Researcher: The target is the flagellar protein FlbD, and the binder is a nanobody.

Target sequence: MIAVTRRNGTCFALNPDLIERVEATPDTVITLVGGTRYVVTESVEQVVAEVRDFRAAVISAADFVQHSPSQRAGLHAVRDSDI

Starting nanobody: EVQLVESGGGLVQPGGSLRLSCAASGRTSGLAIMAWFRQAPGQEREFVAGILILPERVLYADSVRGRFTNSRDNSKNTLYLQMNSLRAEDTAVYYCAAVEMPDEVNIGNENDYAYWGQGTLVTVSS

Predicted structure:
């Protein structure tokens, strides 16, 4: 999830998978796919950076699973010579 | 389905320190946010500190910023609250709370959290 702040200082976490678009007019407005809108104090650039960081963290977590000890066991089974 | 168990509460003098722990068990892989709330006698439950799990991001109430440190041990699914420079107004029952990946969460609103611990009492008294 990403953290954003409404104008009144209220801090929200949003699921970035639900973000349809982010606009500046001149305030930053986050529109969710369901049509819900949030006016936030973060810039469009800050929101984009938070979404990017979330996506990067998801990819890193997936890479960690692929390099787990159970993957070495599979590689051992693929060794022709049973080295 | 998710169980939260707090520990580490107790009696401490003003200016002292305590470390609270919240152990999460069960279906914890779906948790998106963990938080600490507290409730003093006769008061509403209030947000203390929260943590977004992925990517990790720590948030504090203004009243505790710089004195409390919220952290998480990912390998143990344990949330910690290191409380330093304790004051009499920090006396409360401290609760661990968590929620799975919702569409949205008001991080400071107790009603947006699905899982709660039993609480641990912290008393700051001279």
């Amino acid at each position: 999830m990403i953290a954003v702040t409404r104008r009144n200082g209220t801090c929200f976490a949003l699921n970035p998978d639900l973000i349809e678009r982010v606009e500046a007019t001149p305030d930053t407005v986050i529109t969710l796919v369901g049509g819900t809108r949030y006016v936030v104090t973060e810039s469009v650039e800050q929101v984009v950076a938070e979404v990017r960081d979330f996506r990067a963290a998801v990819i890193s977590a997936a890479d960690f699973v692929q390099h787990s000890p159970s993957q070495r066991a599979g590689l051992h089974a693929v060794r022709d010579s049973d080295i | 389905e998710v169980q939260l168990v707090e520990s580490g509460g107790g009696l401490v003098q003003p200016g002292g320190s305590l470390r609270l722990s919240c152990a999460a068990s069960g279906r914890t892989s779906g948790l998106a946010i963990m938080a600490w709330f507290r409730q003093a006698p006769g008061q509403e439950r209030e947000f203390v500190a929260g943590i977004l799990i992925l990517p990790e991001r720590v948030l504090y109430a203004d009243s505790v910023r710089g004195r409390f440190t919220n952290s998480r041990d990912n390998s143990k699914n344990t949330l910690y609250l290191q409380m330093n420079s304790l004051r009499a107004e920090d006396t409360a029952v401290y609760y661990c709370a968590a929620v799975e990946m919702p569409d949205e969460v008001n991080i400071g609103n107790e009603n947006d959290y699905a899982y709660w611990g039993q609480g641990t009492l912290v008393t700051v008294s001279s």

Where do they meet?

Modeller: Numbering each chain sequentially, CDR3 makes backbone hydrogen bonds with target Cys11, Ala13 and Asn15, along a strand and the loop after it. CDR2 covers the target's first strand and the helix bearing Glu50, Phe54 and Ala57, while CDR1 rests against target Met1. All structures and outcomes here are computed predictions, untested by experiment.

Researcher: What do L52D, E104M, V105A and G108L do together?

Modeller: The design is predicted to bind far more weakly, with no reliable placement on the target. In the parent sequence, Leu52 lies against target Ile2 and Ala3, and Glu104 hydrogen-bonds to target Tyr38. Burying a charge or losing that bond could be costly, but the substitutions cannot be judged separately.

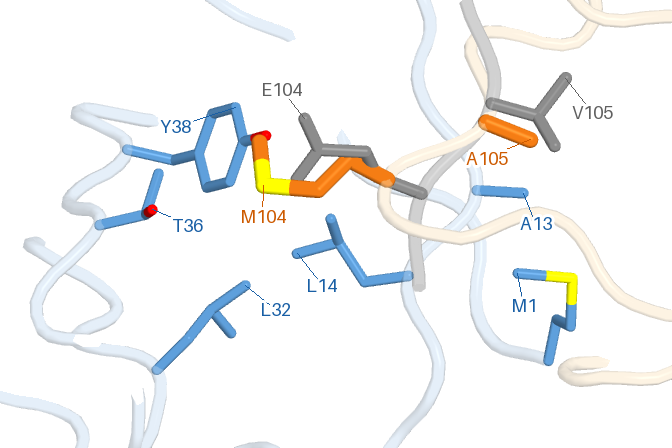
E104M and V105A overlaid on the parent pose near target Ala13 and Tyr38, with old side chains gray, new ones orange and target residues blue. Throughout, dashed lines are the polar contacts of just the one model drawn; the description keeps to bonds found in a majority of the models.

Researcher: And P102A, in CDR3?

Modeller: It is predicted to be helpful, and joins the parent sequence. Pro102 rested against target Met1. Alanine only grazes target Met1 and Asn15, but binder Val105 now reaches that methionine, so removing the rigid ring may let the loop settle better.

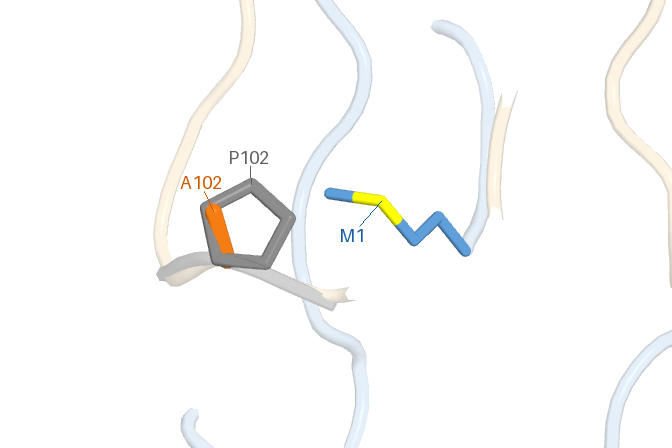
P102A beside target Met1.

Researcher: How about P55L, M101Y, V105L and I107W?

Modeller: These larger side chains are predicted to destabilize the complex. Binder Leu55 trades target Ala57 for Ile2, Tyr101 trades target Asn15 for Phe54, and Leu105 keeps valine's contacts. Trp107 still covers the target strand but loses the backbone hydrogen bond to its Cys11, which may contribute.

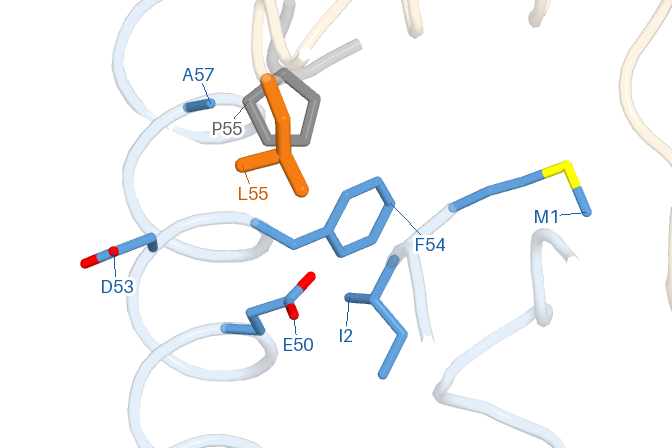
P55L near target Ile2, Asp53, Phe54 and Ala57.

Researcher: What happens with L52R, L54P, D103F and G108E?

Modeller: Much weaker binding is predicted, and the pose is too uncertain to give contacts. Arginine puts a charge where Leu52 met nonpolar groups, and proline could distort CDR2 where Leu54 met target Ala57, Val58 and Ala61. The CDR3 substitutions may also matter.

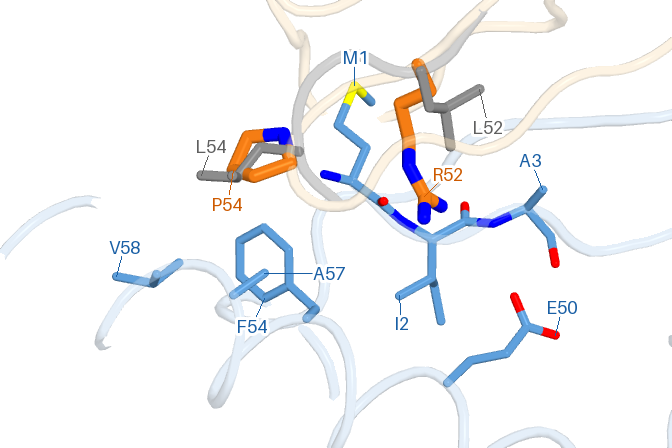
L52R and L54P overlaid on the parent pose near target Ile2, Ala3, Ala57 and Val58.

Researcher: What about D103L with I107T?

Modeller: The pair is predicted to be harmful. Leu103 keeps aspartate's contacts and adds target Leu32. Thr107 gains a hydrogen bond to the backbone of target Cys11, but gives up isoleucine's packing against target Cys11, Phe12 and Ala13. That nonpolar cover may be worth more than the extra bond.

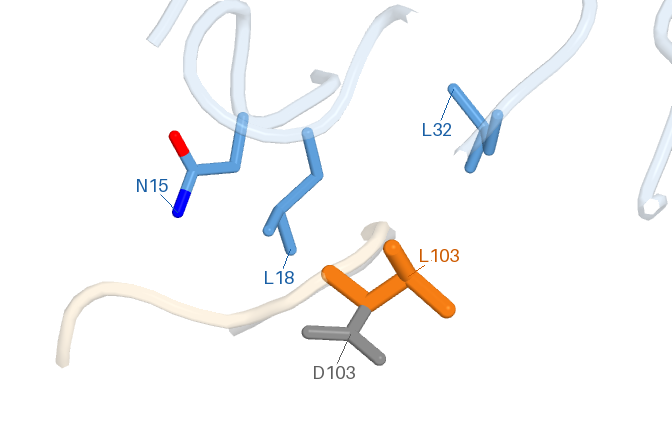
D103L with target Asn15, Leu18 and Leu32.

Researcher: And L52F, L54I, R57L and L59N, all in CDR2?

Modeller: They are predicted to destabilize the complex greatly. Phe52 gains target Met1 and Ala13, but Ile54 loses target Ala61, and Asn59 only brushes target Cys11. Replacing binder Arg57 removes a salt bridge to target Glu50 and a hydrogen bond to the backbone of target Ala3, plausibly a major cost.

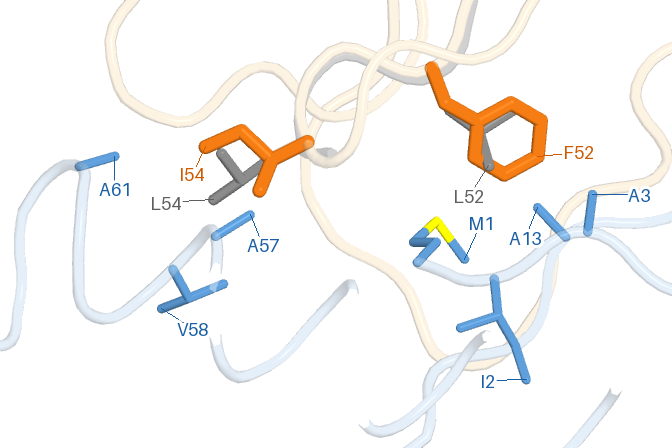
L54I and L52F among target Met1, Ala13, Ala57 and Val58.

Researcher: How do D103P and N106T fare?

Modeller: This design is predicted to bind more tightly and becomes the parent sequence. Pro103 retains the backbone bond to target Asn15 and contact with target Leu18, perhaps while stiffening the loop and removing a charge beside that leucine. Thr106 exchanges asparagine's packing against target Phe12 for a hydrogen bond to target Arg6. Either could be responsible.

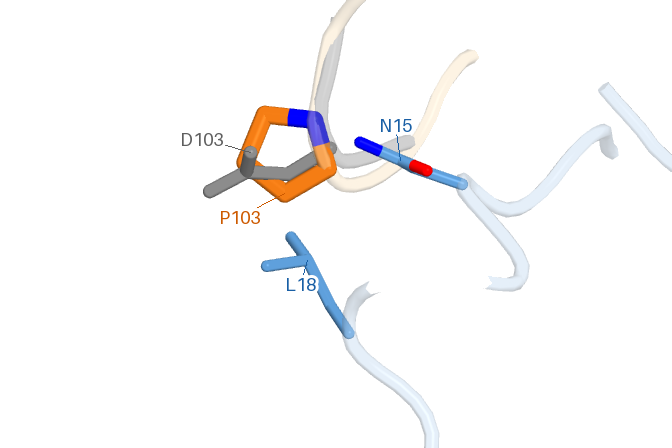
D103P beside target Asn15 and Leu18.

Researcher: What of P103D with T106D?

Modeller: The prediction is weaker binding, although Asp106 forms a salt bridge with target Arg6 and Asp103 keeps proline's contacts. Elsewhere, binder Leu54 loses its backbone bond to target Met1, and Glu104 leaves target Phe12. Flanking Glu104 with more acids may cost more than the bridge returns.

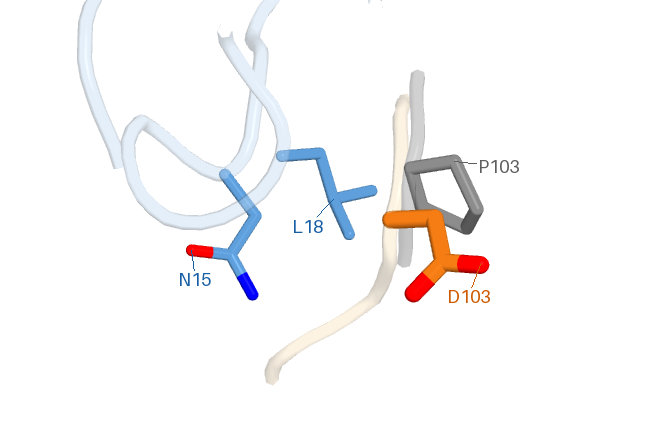
P103D beside target Asn15 and Leu18.

Researcher: And P55T alone?

Modeller: It is predicted to be harmless but no improvement, so the parent sequence stands. Threonine keeps proline's contact with target Phe54 and loses target Ala57. Binder Leu54 gains target Phe54 while losing its backbone bond to target Met1, and these shifts may cancel.

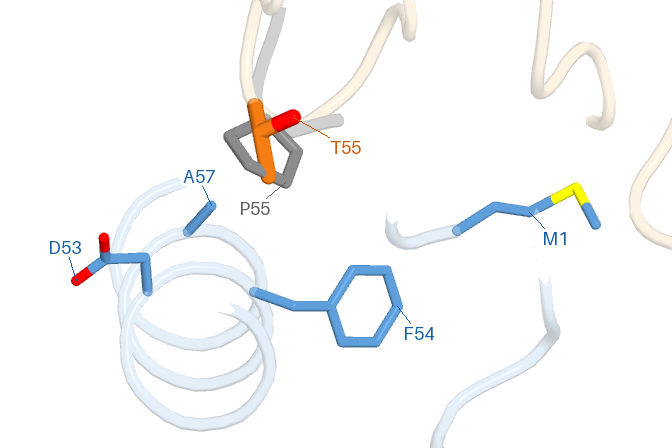
P55T near target Phe54 and Ala57.

Researcher: What if L54V accompanies P55T?

Modeller: Predicted binding is about the same, and the pair is not adopted. Binder Val54 meets target Phe54 and Ala57, giving up leucine's contact with target Val58 and backbone bond to target Met1. Thr55 again touches target Phe54. The helix seems to accept either arrangement.

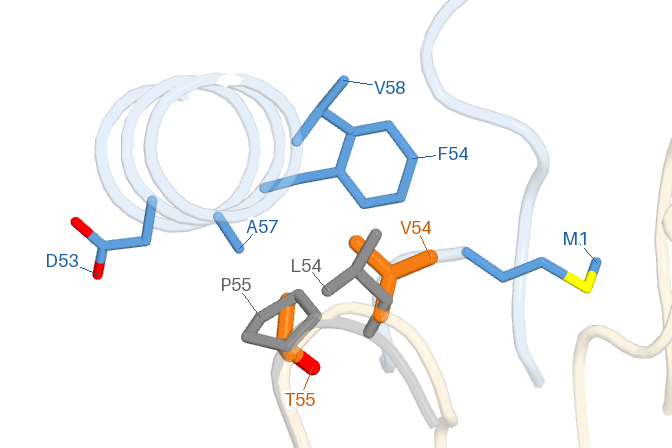
L54V and P55T near target Phe54, Ala57 and Val58.

Researcher: And L54V and P55T with V58K and Y113W?

Modeller: Together they are predicted to stabilize the complex, and all four enter the parent sequence. Binder Val54 spans target Phe54, Ala57 and Val58, Thr55 stays against target Phe54, and Leu59 gains target Ala3. The previous design suggests that Lys58 in CDR2, Trp113 in CDR3 or both make the difference. Neither steadily touches the target, so their contacts do not explain it.

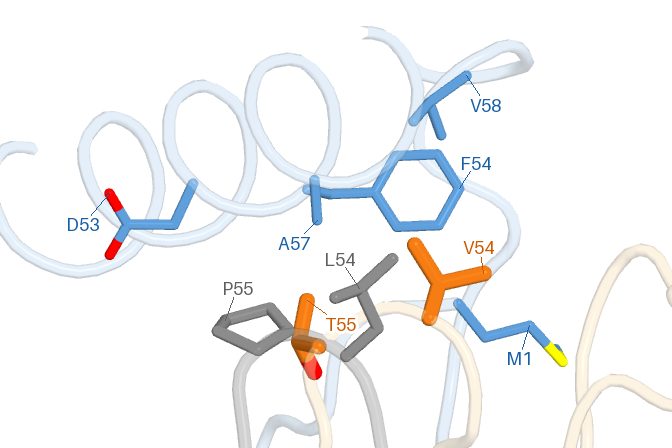
L54V and P55T with target Met1, Phe54, Ala57 and Val58.

Researcher: What do L52F and L59Q do?

Modeller: They are predicted to be harmful. Phe52 reaches target Met1 and Ala13 but leaves Ile2, while Gln59 keeps target Cys11 and loses Ala3. Binder Arg57 also loses its hydrogen bond to target Ala3, suggesting that CDR2 sits less well on that strand.

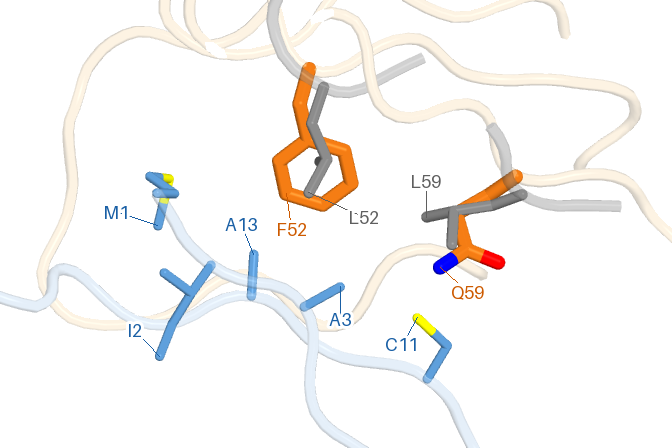
L52F and L59Q near target Ile2, Ala3 and Cys11.

Researcher: How about A32L and I33L, in CDR1?

Modeller: That design is predicted to bind far more weakly. Both positions still touch target Met1, and Leu33 adds target Ala13. However, binder Met101 loses target Met1 and Asn15, and Pro103 loses target Leu18. The altered bulk and branching may push CDR3 aside.

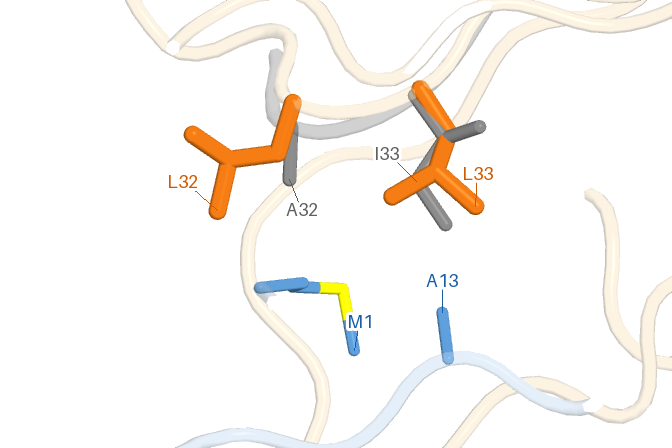
I33L and A32L beside target Met1 and Ala13.

Researcher: And M101S?

Modeller: It is predicted to be harmless, with no gain, and methionine stays. Serine barely reaches target Met1 and Asn15, where methionine made close contact, so that packing appears dispensable.

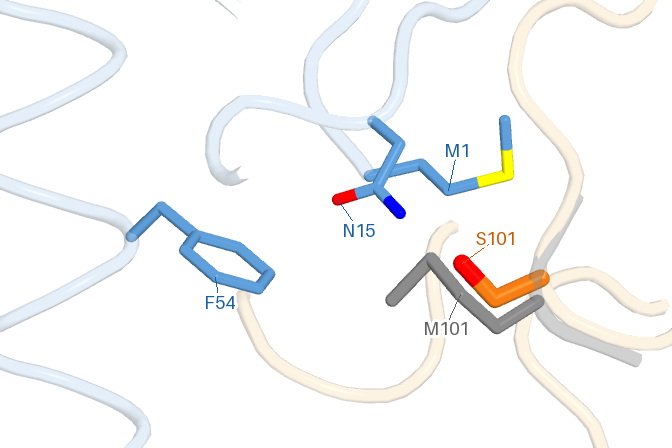
M101S near target Met1, Asn15 and Phe54.

Researcher: What about L59W with T106L?

Modeller: The pair is predicted to destabilize the complex. Trp59 keeps target Ala3 and Cys11, and Leu106 leans on target Phe12, which threonine only skims in the parent sequence. Yet binder Leu52 loses its packing against target Ala3, and Arg57 its hydrogen bond there. Tryptophan may crowd its neighbours.

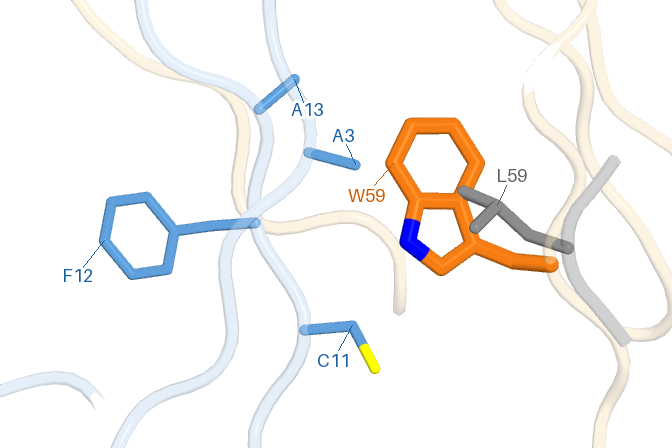
L59W near target Ala3 and Cys11.

Researcher: And V54L with E56G?

Modeller: The effect is predicted to be neutral, and neither is kept. Leucine covers target Phe54, Ala57 and Val58 just as valine does, and binder position 56 has no lasting target contact either way.

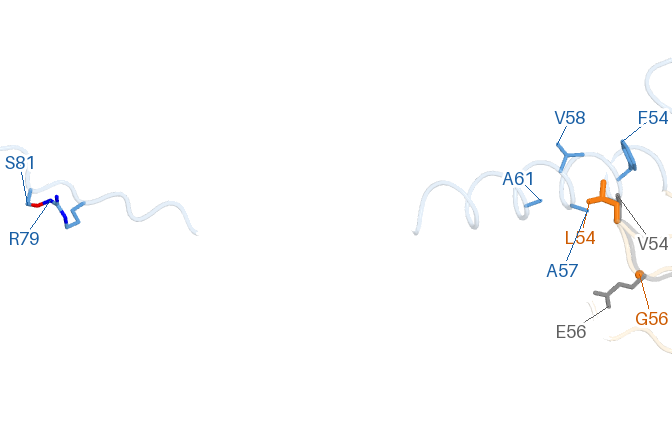
V54L and E56G with target Phe54, Ala57 and Val58.

Researcher: Which design comes out best overall?

Modeller: The one carrying L54V, P55T, V58K, P102A, D103P, N106T and Y113W. It is predicted to bind much more tightly than the starting nanobody, with a confidently modelled interface.

Its sequence: EVQLVESGGGLVQPGGSLRLSCAASGRTSGLAIMAWFRQAPGQEREFVAGILIVTERKLYADSVRGRFTNSRDNSKNTLYLQMNSLRAEDTAVYYCAAVEMAPEVTIGNENDWAYWGQGTLVTVSS

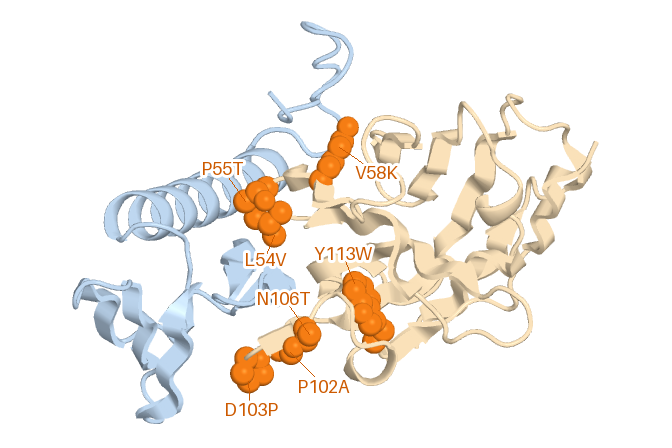
The final complex, with the target pale blue, the binder pale orange and side chains that differ from the start as orange spheres.

Researcher: What does this target want from a binder?

Modeller: The predictions favor a CDR3 whose backbone at 103, 105 and 107 pairs with target Asn15, Ala13 and Cys11. They prefer alanine to proline at 102, and favor Pro103 together with Thr106. Ile107 supplies nonpolar cover for target Cys11 and Phe12, while Glu104 offers an acidic partner to target Arg6 and Tyr38.

In CDR2, they favor keeping Arg57 for target Glu50 and Ala3, with medium-sized nonpolar leucines at 52 and 59. Binder position 54 accepts leucine or valine against the helix, 55 proline or threonine, and CDR3 position 101 even serine. Lys58 and Trp113 are favored as a pair, for unclear reasons.

The cautions come from combined substitutions, so each is tentative. The predictions disfavor charged, polar or aromatic replacements for the leucines at 52 and 59, losing Arg57, threonine or tryptophan at 107, paired aspartates at 103 and 106, and paired leucines at 32 and 33 beside target Met1.